# Antibody Fv replacements against a ChrB C-terminal domain-containing protein

The target is a bacterial ChrB C-terminal domain-containing protein, possibly a single domain of it: MKWITRERPKVDRIACPWLILRFIDCDAEFLYVPGDDVMRIAAQQRATPYDVPGVELGHHGELCSFDAFVRKYRLADPAVHRLAQIVRGADTGCLHLAPESAGLYAVSVGMSRTFADDHEQLRHGLVLYDALYAWCESGVRS

The starting antibody Fv is: VH: QVQLVQSGAEVKKPGASVKVSCKAFGYLFPAAKIHWVRQAPGQGLEWVGWIRPSNGATNYAQKFQGRVTMTRDTSISTAYMELSRLRSDDTAVYYCARLVLNPLSSGIWGQGTMVTVSS VL: DIQMTQSPSSVSASVGDRVTIACRASESVEKFVNWYQQRPGKAPQLLIYAAEYLDSGVPSRFSGSGSGTDFTLTINSLQPEDFATYYCQQYNRSPHTFGGGTKLEIK

Backbone model:
Amino acid sequence: MKWITRERPKVDRIACPWLILRFIDCDAEFLYVPGDDVMRIAAQQRATPYDVPGVELGHHGELCSFDAFVRKYRLADPAVHRLAQIVRGADTGCLHLAPESAGLYAVSVGMSRTFADDHEQLRHGLVLYDALYAWCESGVRS
Amino acid sequence: QVQLVQSGAEVKKPGASVKVSCKAFGYLFPAAKIHWVRQAPGQGLEWVGWIRPSNGATNYAQKFQGRVTMTRDTSISTAYMELSRLRSDDTAVYYCARLVLNPLSSGIWGQGTMVTVSS
Amino acid sequence: DIQMTQSPSSVSASVGDRVTIACRASESVEKFVNWYQQRPGKAPQLLIYAAEYLDSGVPSRFSGSGSGTDFTLTINSLQPEDFATYYCQQYNRSPHTFGGGTKLEIK
């Protein structure tokens, strides 16, 4: 399936593709486009929009788009739920929500500054989120 | 049809090792963990561990650490559990299982492999 | 290790009855509890995951509830095929411990 969001990804727009590839659709294709073009191109390309205003797979209340995926697909993996808390803290500016949230925010901003190409940022982001998932999977309390 | 098919029953002496196989059919084998669970005769279920077939990562119950090794061969969609230094209290049916990850999948258990350890 | 205490250890009931089985965790496991049915001589089958979601193909007479430490499995309008042993399992943290089981027998 094709998935589409605003270009110049931050926390959610890297975390959600990782979640999709690992838990929802291993053959997923990702599009990053100018924000004003997301819904038009989604219709043209038959892509599912996420992390834009007014869509199901976006922010709701205090929850980020990552949370919307976890709820919609009923992801029952405890490490995914722990990771969701970390991502939510980083993406919504609630950096005290989890000990890892401030670090994830800093690295995410740094990666966006390092990679002008959004797909190159995503490629490196997959490694980052694989590592965070493995951390969450251990269940070690620090 | 989605299923897990295990190797046949084994009889072993104390101190030996056993390796049980679990072959997956009808789904993308690397995508989901394989759990191993055992059940001694007349007893409850006991979790042994899991393996992630995509990268070979494992997690074992502490009780089995140092005696159990889980491996996989993705080319034939098969997971393995090897238990070494067998004792009579290792006599059990050993199950492999894929547990639910999302509502589009279902929990699937192998048929079980009886391992009998007797002198 | 997180201990899972199931109660009762056995229950006798008649077809059409409502049965409730309890499971208590020694510390919070959030919602990460599975319920299994095991008929004599058969492999276990998943009924409920994440405390409340029915696995595919499981009859709607089964339901699960709970979070934190206290969990229940409920069978409404018991059927002949429901006479089996039931297990809870937490999967919040390794090891993924099971309860001791509840044997459901026909009265």

Numbering is sequential along each chain, with no antibody scheme applied. The site on the target spans helices and loops in three regions: Leu21 to Cys26; Lys72 to Pro78, with His81 and Arg82; and Tyr133, Glu137, Val140 and Arg141. Nothing here is measured, as structures and outcomes alike come from computational prediction.

Each variant is made from the running best, initially the starting design, and compared with it.

## Heavy-chain p.Lys33Arg + light-chain p.Tyr53Glu

Heavy-chain Lys33 in CDR-H1 forms a salt bridge with target Glu137, and light-chain Tyr53 in CDR-L2 rests against target Arg74. What happens when they become arginine and glutamate, respectively?

Result: The pair is expected to reduce affinity and is dropped. Arg33 bridges to target Asp77 and Glu137, Glu53 pairs with target Arg74, and heavy-chain Arg52 gains a hydrogen bond to target Tyr133. The added salt bridges may not repay the cost of stripping water from charged groups, though neither replacement can be blamed individually.

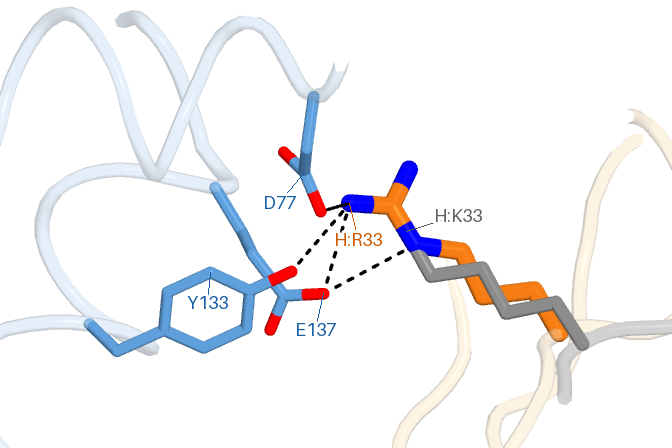
Heavy-chain p.Lys33Arg is shown with the old side chain gray, the new one orange, and target Asp77, Tyr133 and Glu137 blue. Here and below, any dashes link polar atoms that lie close in one sampled model; the text goes by what most predictions agree on, which may be fewer bonds.

## Light-chain p.Phe32Ile

Light-chain Phe32 in CDR-L1 lies against target Ala76, Pro78 and His81. How does isoleucine, also hydrophobic, fare there?

Result: The predicted effect is strongly negative, so Phe32 stays. The complex cannot be modelled reliably, leaving the new contacts unknown. A flat ring probably covers this patch in a way that a shorter, branched side chain cannot.

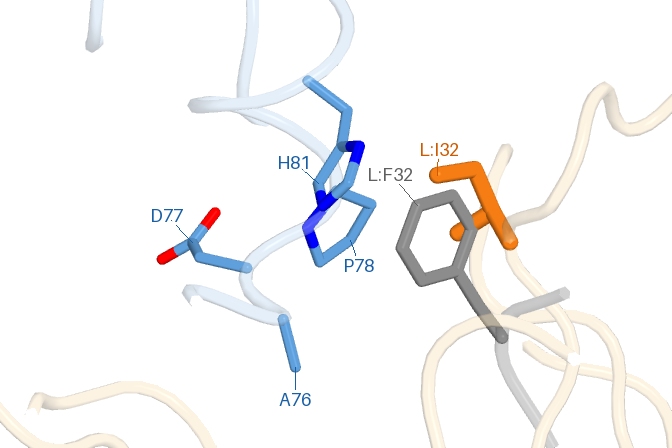
Light-chain p.Phe32Ile appears with target Ala76, Asp77, Pro78 and His81.

## Light-chain p.Tyr91Thr

Light-chain Tyr91 in CDR-L3 hydrogen-bonds to the backbone of target Ala76 and leans on target Pro78. What follows from threonine, a smaller residue that also carries a hydroxyl?

Result: This is expected to hurt, and Tyr91 is retained. Thr91 only grazes target Pro78 and seems too short to make the hydrogen bond. New contacts from heavy-chain Leu28 to target Cys26 and from heavy-chain Asn102 to target Leu75 do not compensate.

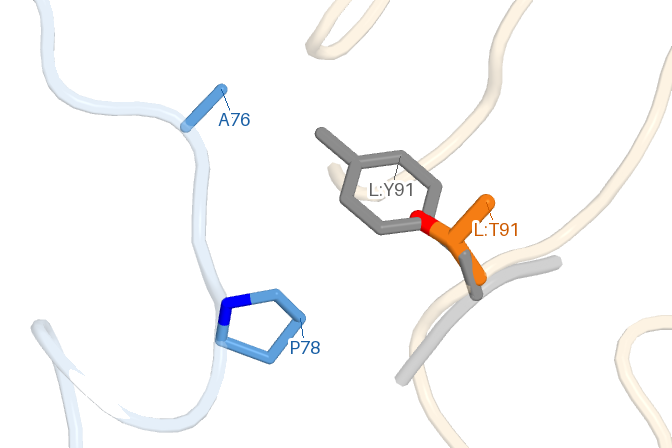
Light-chain p.Tyr91Thr is drawn beside target Ala76 and Pro78.

## Heavy-chain p.Pro103Glu

Heavy-chain Pro103 in CDR-H3 sits against target Tyr73 and Arg74. What does a flexible, acidic glutamate do in its place?

Result: It is expected to enhance affinity, and the variant becomes the running best. Glu103 keeps both contacts and adds a backbone-to-backbone hydrogen bond with target Tyr73, while heavy-chain Asn102 now touches target Leu75. Proline lacks a backbone NH and restricts loop shape, so the benefit plausibly comes from freeing the main chain.

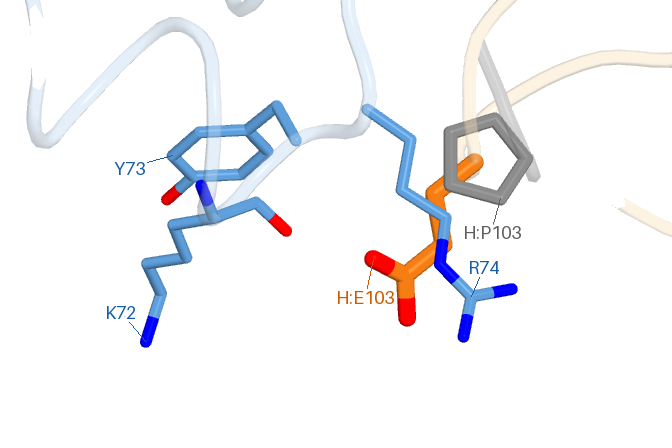
Heavy-chain p.Pro103Glu is shown with target Lys72, Tyr73 and Arg74.

## Light-chain p.Lys31Met

Light-chain Lys31 in CDR-L1 has no consistent contact with the target. Does an uncharged methionine make a difference?

Result: Predicted affinity is about the same, and Lys31 stays. Met31 reaches target His81, but that contact apparently adds little.

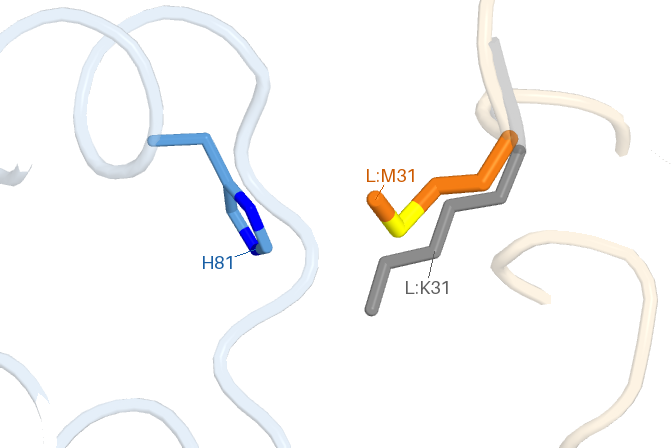
Light-chain p.Lys31Met appears beside target His81.

## Heavy-chain p.Asn102Ser

Heavy-chain Asn102 in CDR-H3 hydrogen-bonds to the backbone of target Phe23 and touches target Leu75. What is the effect of shortening it to serine?

Result: The predicted effect is neutral, so the running best stands. Ser102 keeps the packing but loses the hydrogen bond. Meanwhile heavy-chain Leu101 meets target Asp77, and heavy-chain Glu103 forms a salt bridge with target Arg74, which may offset the loss.

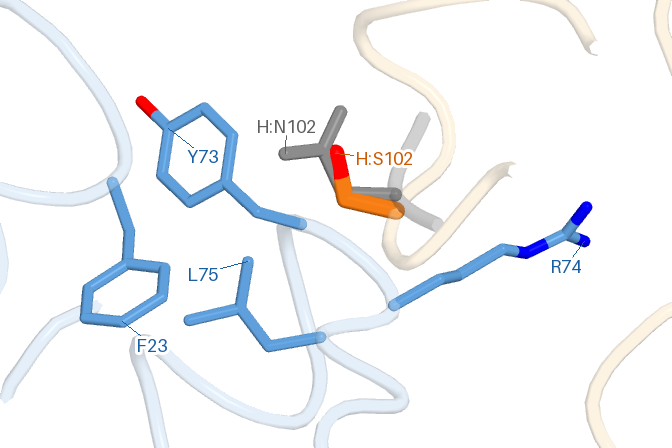
Heavy-chain p.Asn102Ser is drawn with target Phe23, Tyr73, Arg74 and Leu75.

## Heavy-chain p.Asn55Asp + p.Glu103Ile

Heavy-chain Asn55 in CDR-H2 makes no lasting target contact. Heavy-chain Glu103 lies against target Tyr73 and Arg74, sharing a backbone hydrogen bond with the former. How do aspartate at 55 and isoleucine at 103 fare together?

Result: The combination is expected to help, and both replacements enter the running best. Asp55 still has no stable partner, and Ile103 makes the same contacts as glutamate, so the contacts do not explain the gain, and neither replacement can take sole credit. The modelled backbone bond does, however, survive without an acidic side chain.

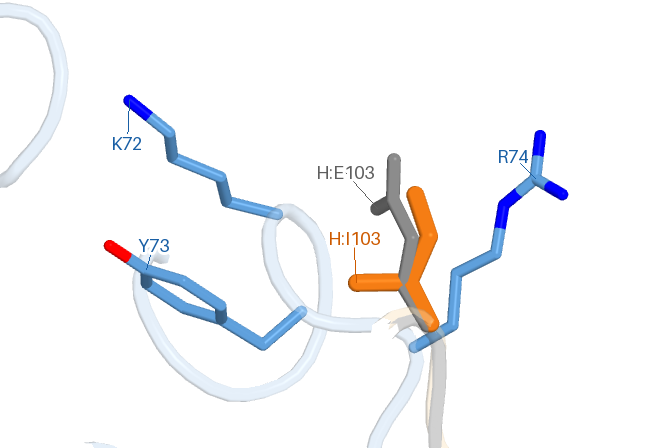
Heavy-chain p.Glu103Ile is shown with target Lys72, Tyr73 and Arg74.

## Heavy-chain p.Phe29Leu

Heavy-chain Phe29 in CDR-H1 does not consistently touch the target. What happens when its ring gives way to leucine?

Result: The predicted effect is positive, making this the running best. Leu29 nestles against target Phe23, Ile24 and Asp25. Heavy-chain Tyr27 gains contact with target Cys26, and heavy-chain Pro30 with target Arg22 and Cys26.

In exchange, heavy-chain Leu101 loses a backbone hydrogen bond with target Ala76, while heavy-chain Asn102 and Leu104 lose contact with target Leu75 and Ile24, respectively. The smaller side chain seems to let CDR-H1 settle onto the target, outweighing the losses in CDR-H3.

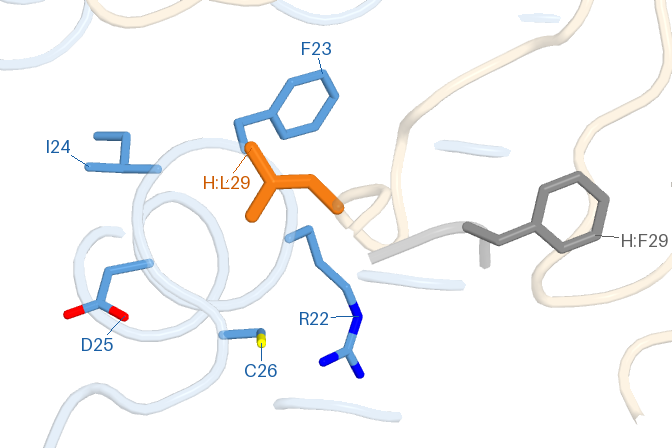
Heavy-chain p.Phe29Leu appears with target Arg22 through Cys26, with the old binder overlaid on the new pose.

## Light-chain p.Phe32Tyr

Light-chain Phe32 still covers target Ala76, Pro78 and His81. What does adding a hydroxyl to its ring do?

Result: Little change in affinity is expected, and Phe32 remains. Tyr32 packs against target Pro78 and His81 and hydrogen-bonds to the histidine, but loses the contact with target Ala76. Taken with the isoleucine variant, this suggests that the aromatic ring is what matters.

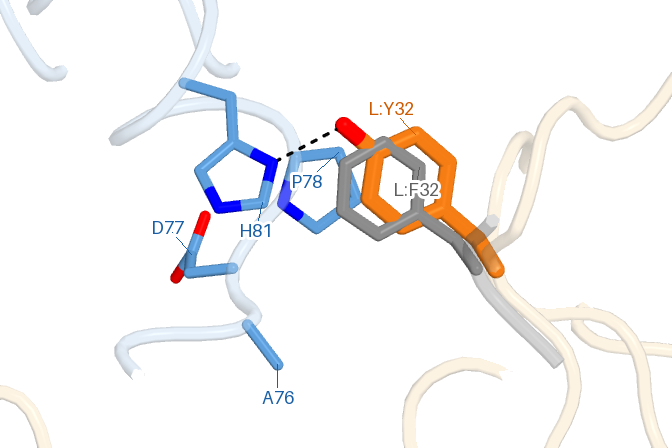
Light-chain p.Phe32Tyr is drawn with target Ala76, Asp77, Pro78 and His81.

## Heavy-chain p.Leu99Met

Heavy-chain Leu99 in CDR-H3 has no regular partner on the target. How does the more flexible methionine compare?

Result: It is expected neither to help nor to hurt and is not kept. Met99 also makes no lasting contact, so this conservative swap probably leaves the interface undisturbed.

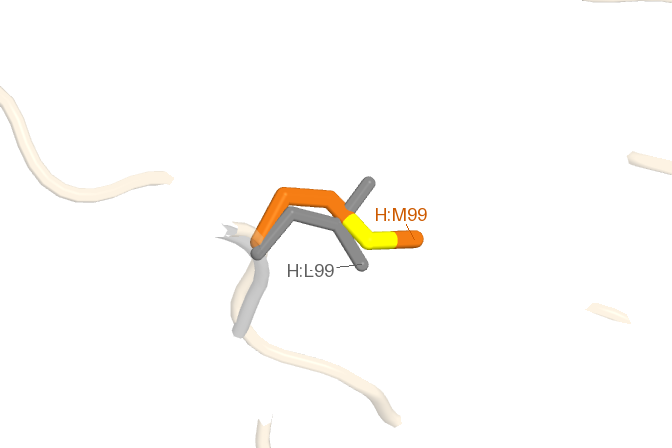
Heavy-chain p.Leu99Met is shown with no target residue near enough to draw.

## Light-chain p.Asn92Gln

Light-chain Asn92 in CDR-L3 hydrogen-bonds to target Arg82 through both backbone and side chain. What comes of lengthening it by one carbon?

Result: Predicted affinity holds about level, and Asn92 stays. Gln92 loses both bonds and only brushes target Pro78 and Arg82. Those bonds may be worth little because water can satisfy the same groups.

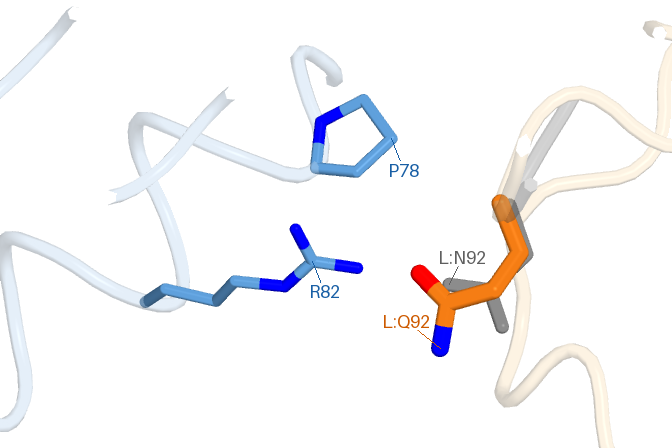
Light-chain p.Asn92Gln appears with target Pro78 and Arg82.

## Light-chain p.Asn92Lys

What if light-chain Asn92, hydrogen-bonded to target Arg82, becomes a positively charged lysine?

Result: The predicted effect is again neutral, leaving the running best unchanged. Lys92 makes only glancing contact with target Pro78 and Val140. Its flexibility may let it avoid the arginine's like charge, and the original bonds once more look dispensable.

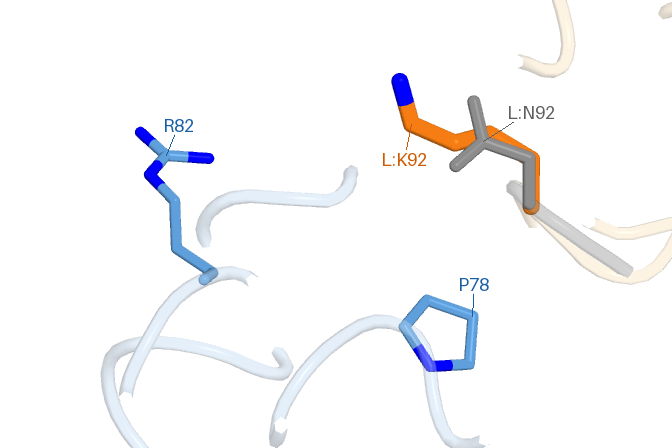
Light-chain p.Asn92Lys is drawn with target Pro78 and Arg82.

## Light-chain p.Ser94Asp

Light-chain Ser94 in CDR-L3 makes no persistent target contact. What does a negative charge do here?

Result: No real shift in affinity is predicted, so Ser94 is kept. Asp94 finds no stable partner either, which likely explains why the charge matters so little.

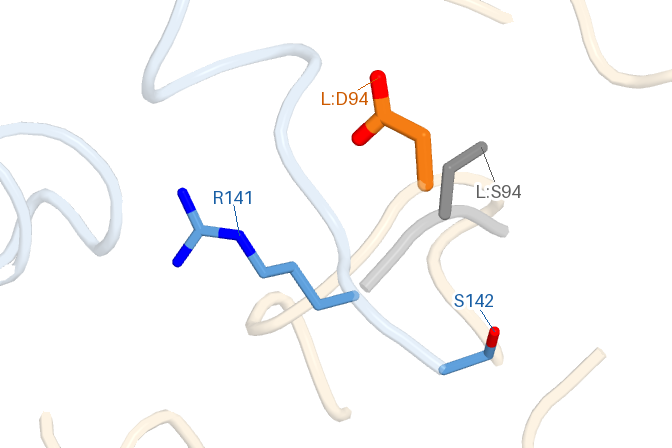
Light-chain p.Ser94Asp is shown with target Arg141 and Ser142.

## Heavy-chain p.Pro30Glu

Heavy-chain Pro30 in CDR-H1 rests on target Arg22 and Cys26. How does glutamate fare in place of this proline?

Result: The replacement is expected to reduce affinity and is discarded. Glu30 holds no steady contact, heavy-chain Tyr27 loses target Cys26, and heavy-chain Leu29 loses target Phe23 and Ile24. Heavy-chain Leu101 regains its backbone bond with target Ala76, and heavy-chain Asn102 returns to target Leu75. Much of the rearrangement that came with Leu29 is thus undone, suggesting that proline's rigidity holds CDR-H1 in its packed shape.

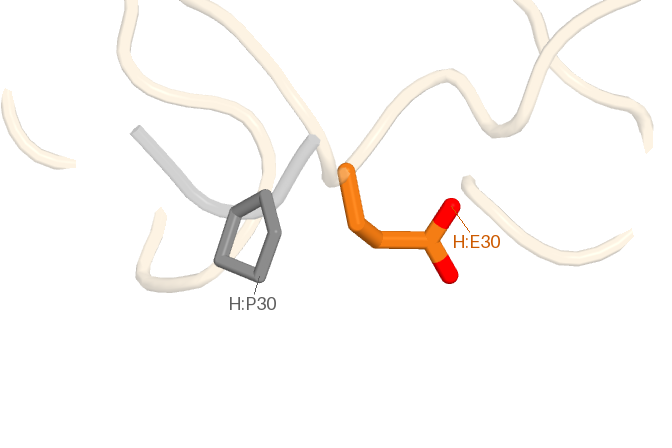
Heavy-chain p.Pro30Glu appears with the old binder overlaid on the new pose and no target residue close enough to draw.

## Heavy-chain p.Ala31His

Heavy-chain Ala31 in CDR-H1 touches target Arg22 and Phe23, and its backbone hydrogen-bonds to that of the arginine. What follows from a larger histidine?

Result: This is expected to hurt, so Ala31 stays. His31 keeps the packing and reaches target Tyr133, but the backbone bond disappears, and heavy-chain Leu29 loses target Ile24 and Asp25. The extra bulk probably props the loop away from the surface.

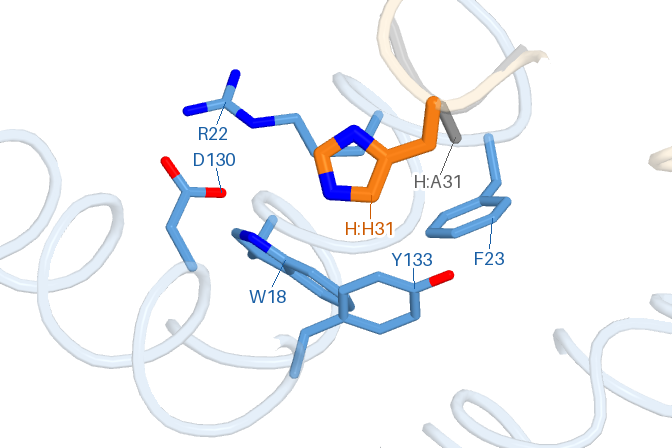
Heavy-chain p.Ala31His is drawn with target Trp18, Arg22, Phe23, Asp130 and Tyr133.

## Heavy-chain p.Tyr27Val

Heavy-chain Tyr27 in CDR-H1 lies against target Cys26. What is the effect of a compact valine?

Result: Affinity is expected to stay much the same, and Tyr27 remains. Val27 has no consistent contact, but heavy-chain Leu29 picks up target Cys26, perhaps covering for it.

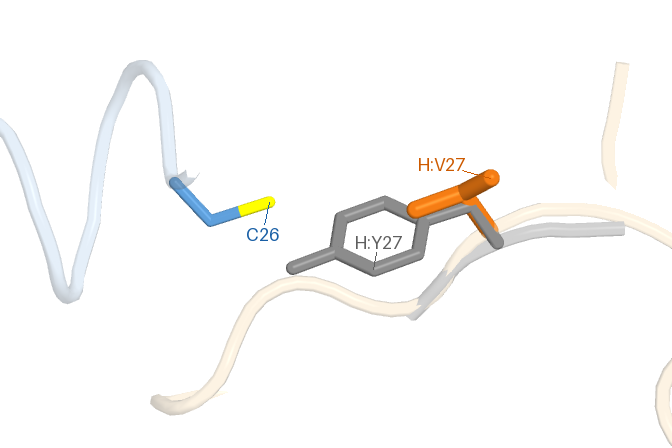
Heavy-chain p.Tyr27Val is shown beside target Cys26.

## The overall best design

The best design carries heavy-chain p.Phe29Leu + p.Asn55Asp + p.Pro103Ile, with the light chain unchanged. Together these are expected to enhance affinity greatly over the start, and the interface is predicted with confidence.

Its sequence is: VH: QVQLVQSGAEVKKPGASVKVSCKAFGYLLPAAKIHWVRQAPGQGLEWVGWIRPSDGATNYAQKFQGRVTMTRDTSISTAYMELSRLRSDDTAVYYCARLVLNILSSGIWGQGTMVTVSS VL: DIQMTQSPSSVSASVGDRVTIACRASESVEKFVNWYQQRPGKAPQLLIYAAEYLDSGVPSRFSGSGSGTDFTLTINSLQPEDFATYYCQQYNRSPHTFGGGTKLEIK

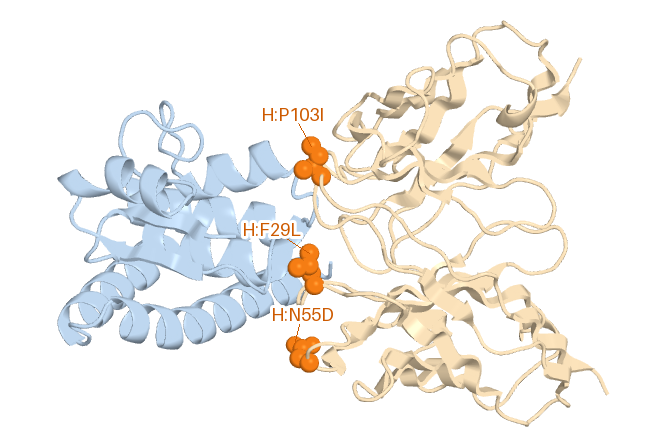
The whole final complex shows the target in pale blue, the binder in pale orange, and side chains that differ from the start as orange spheres.

## What this target wants from a binder

The predictions favor aromatic side chains around target Ala76, Pro78 and His81: phenylalanine or tyrosine at light-chain 32, and tyrosine at light-chain 91. Along target Arg22 to Cys26, they favor a close-fitting heavy-chain loop, with leucine at 29, rigid proline at 30 and small alanine at 31.

At heavy-chain 103 they favor a residue whose backbone can bond to target Tyr73, with isoleucine, tested only alongside heavy-chain Asp55, in the best design. Heavy-chain Lys33 and Arg52 supply salt bridges to target Glu137, though no variant isolates their worth. Light-chain 31, 92 and 94 and heavy-chain 27, 99 and 102 tolerate the replacements tried.

The predictions argue against trading the rings at light-chain 32 or 91 for short branched side chains, putting glutamate at heavy-chain 30 or bulk at heavy-chain 31, and combining heavy-chain Arg33 with light-chain Glu53. On this surface, close fit appears to count for more than additional charge pairs.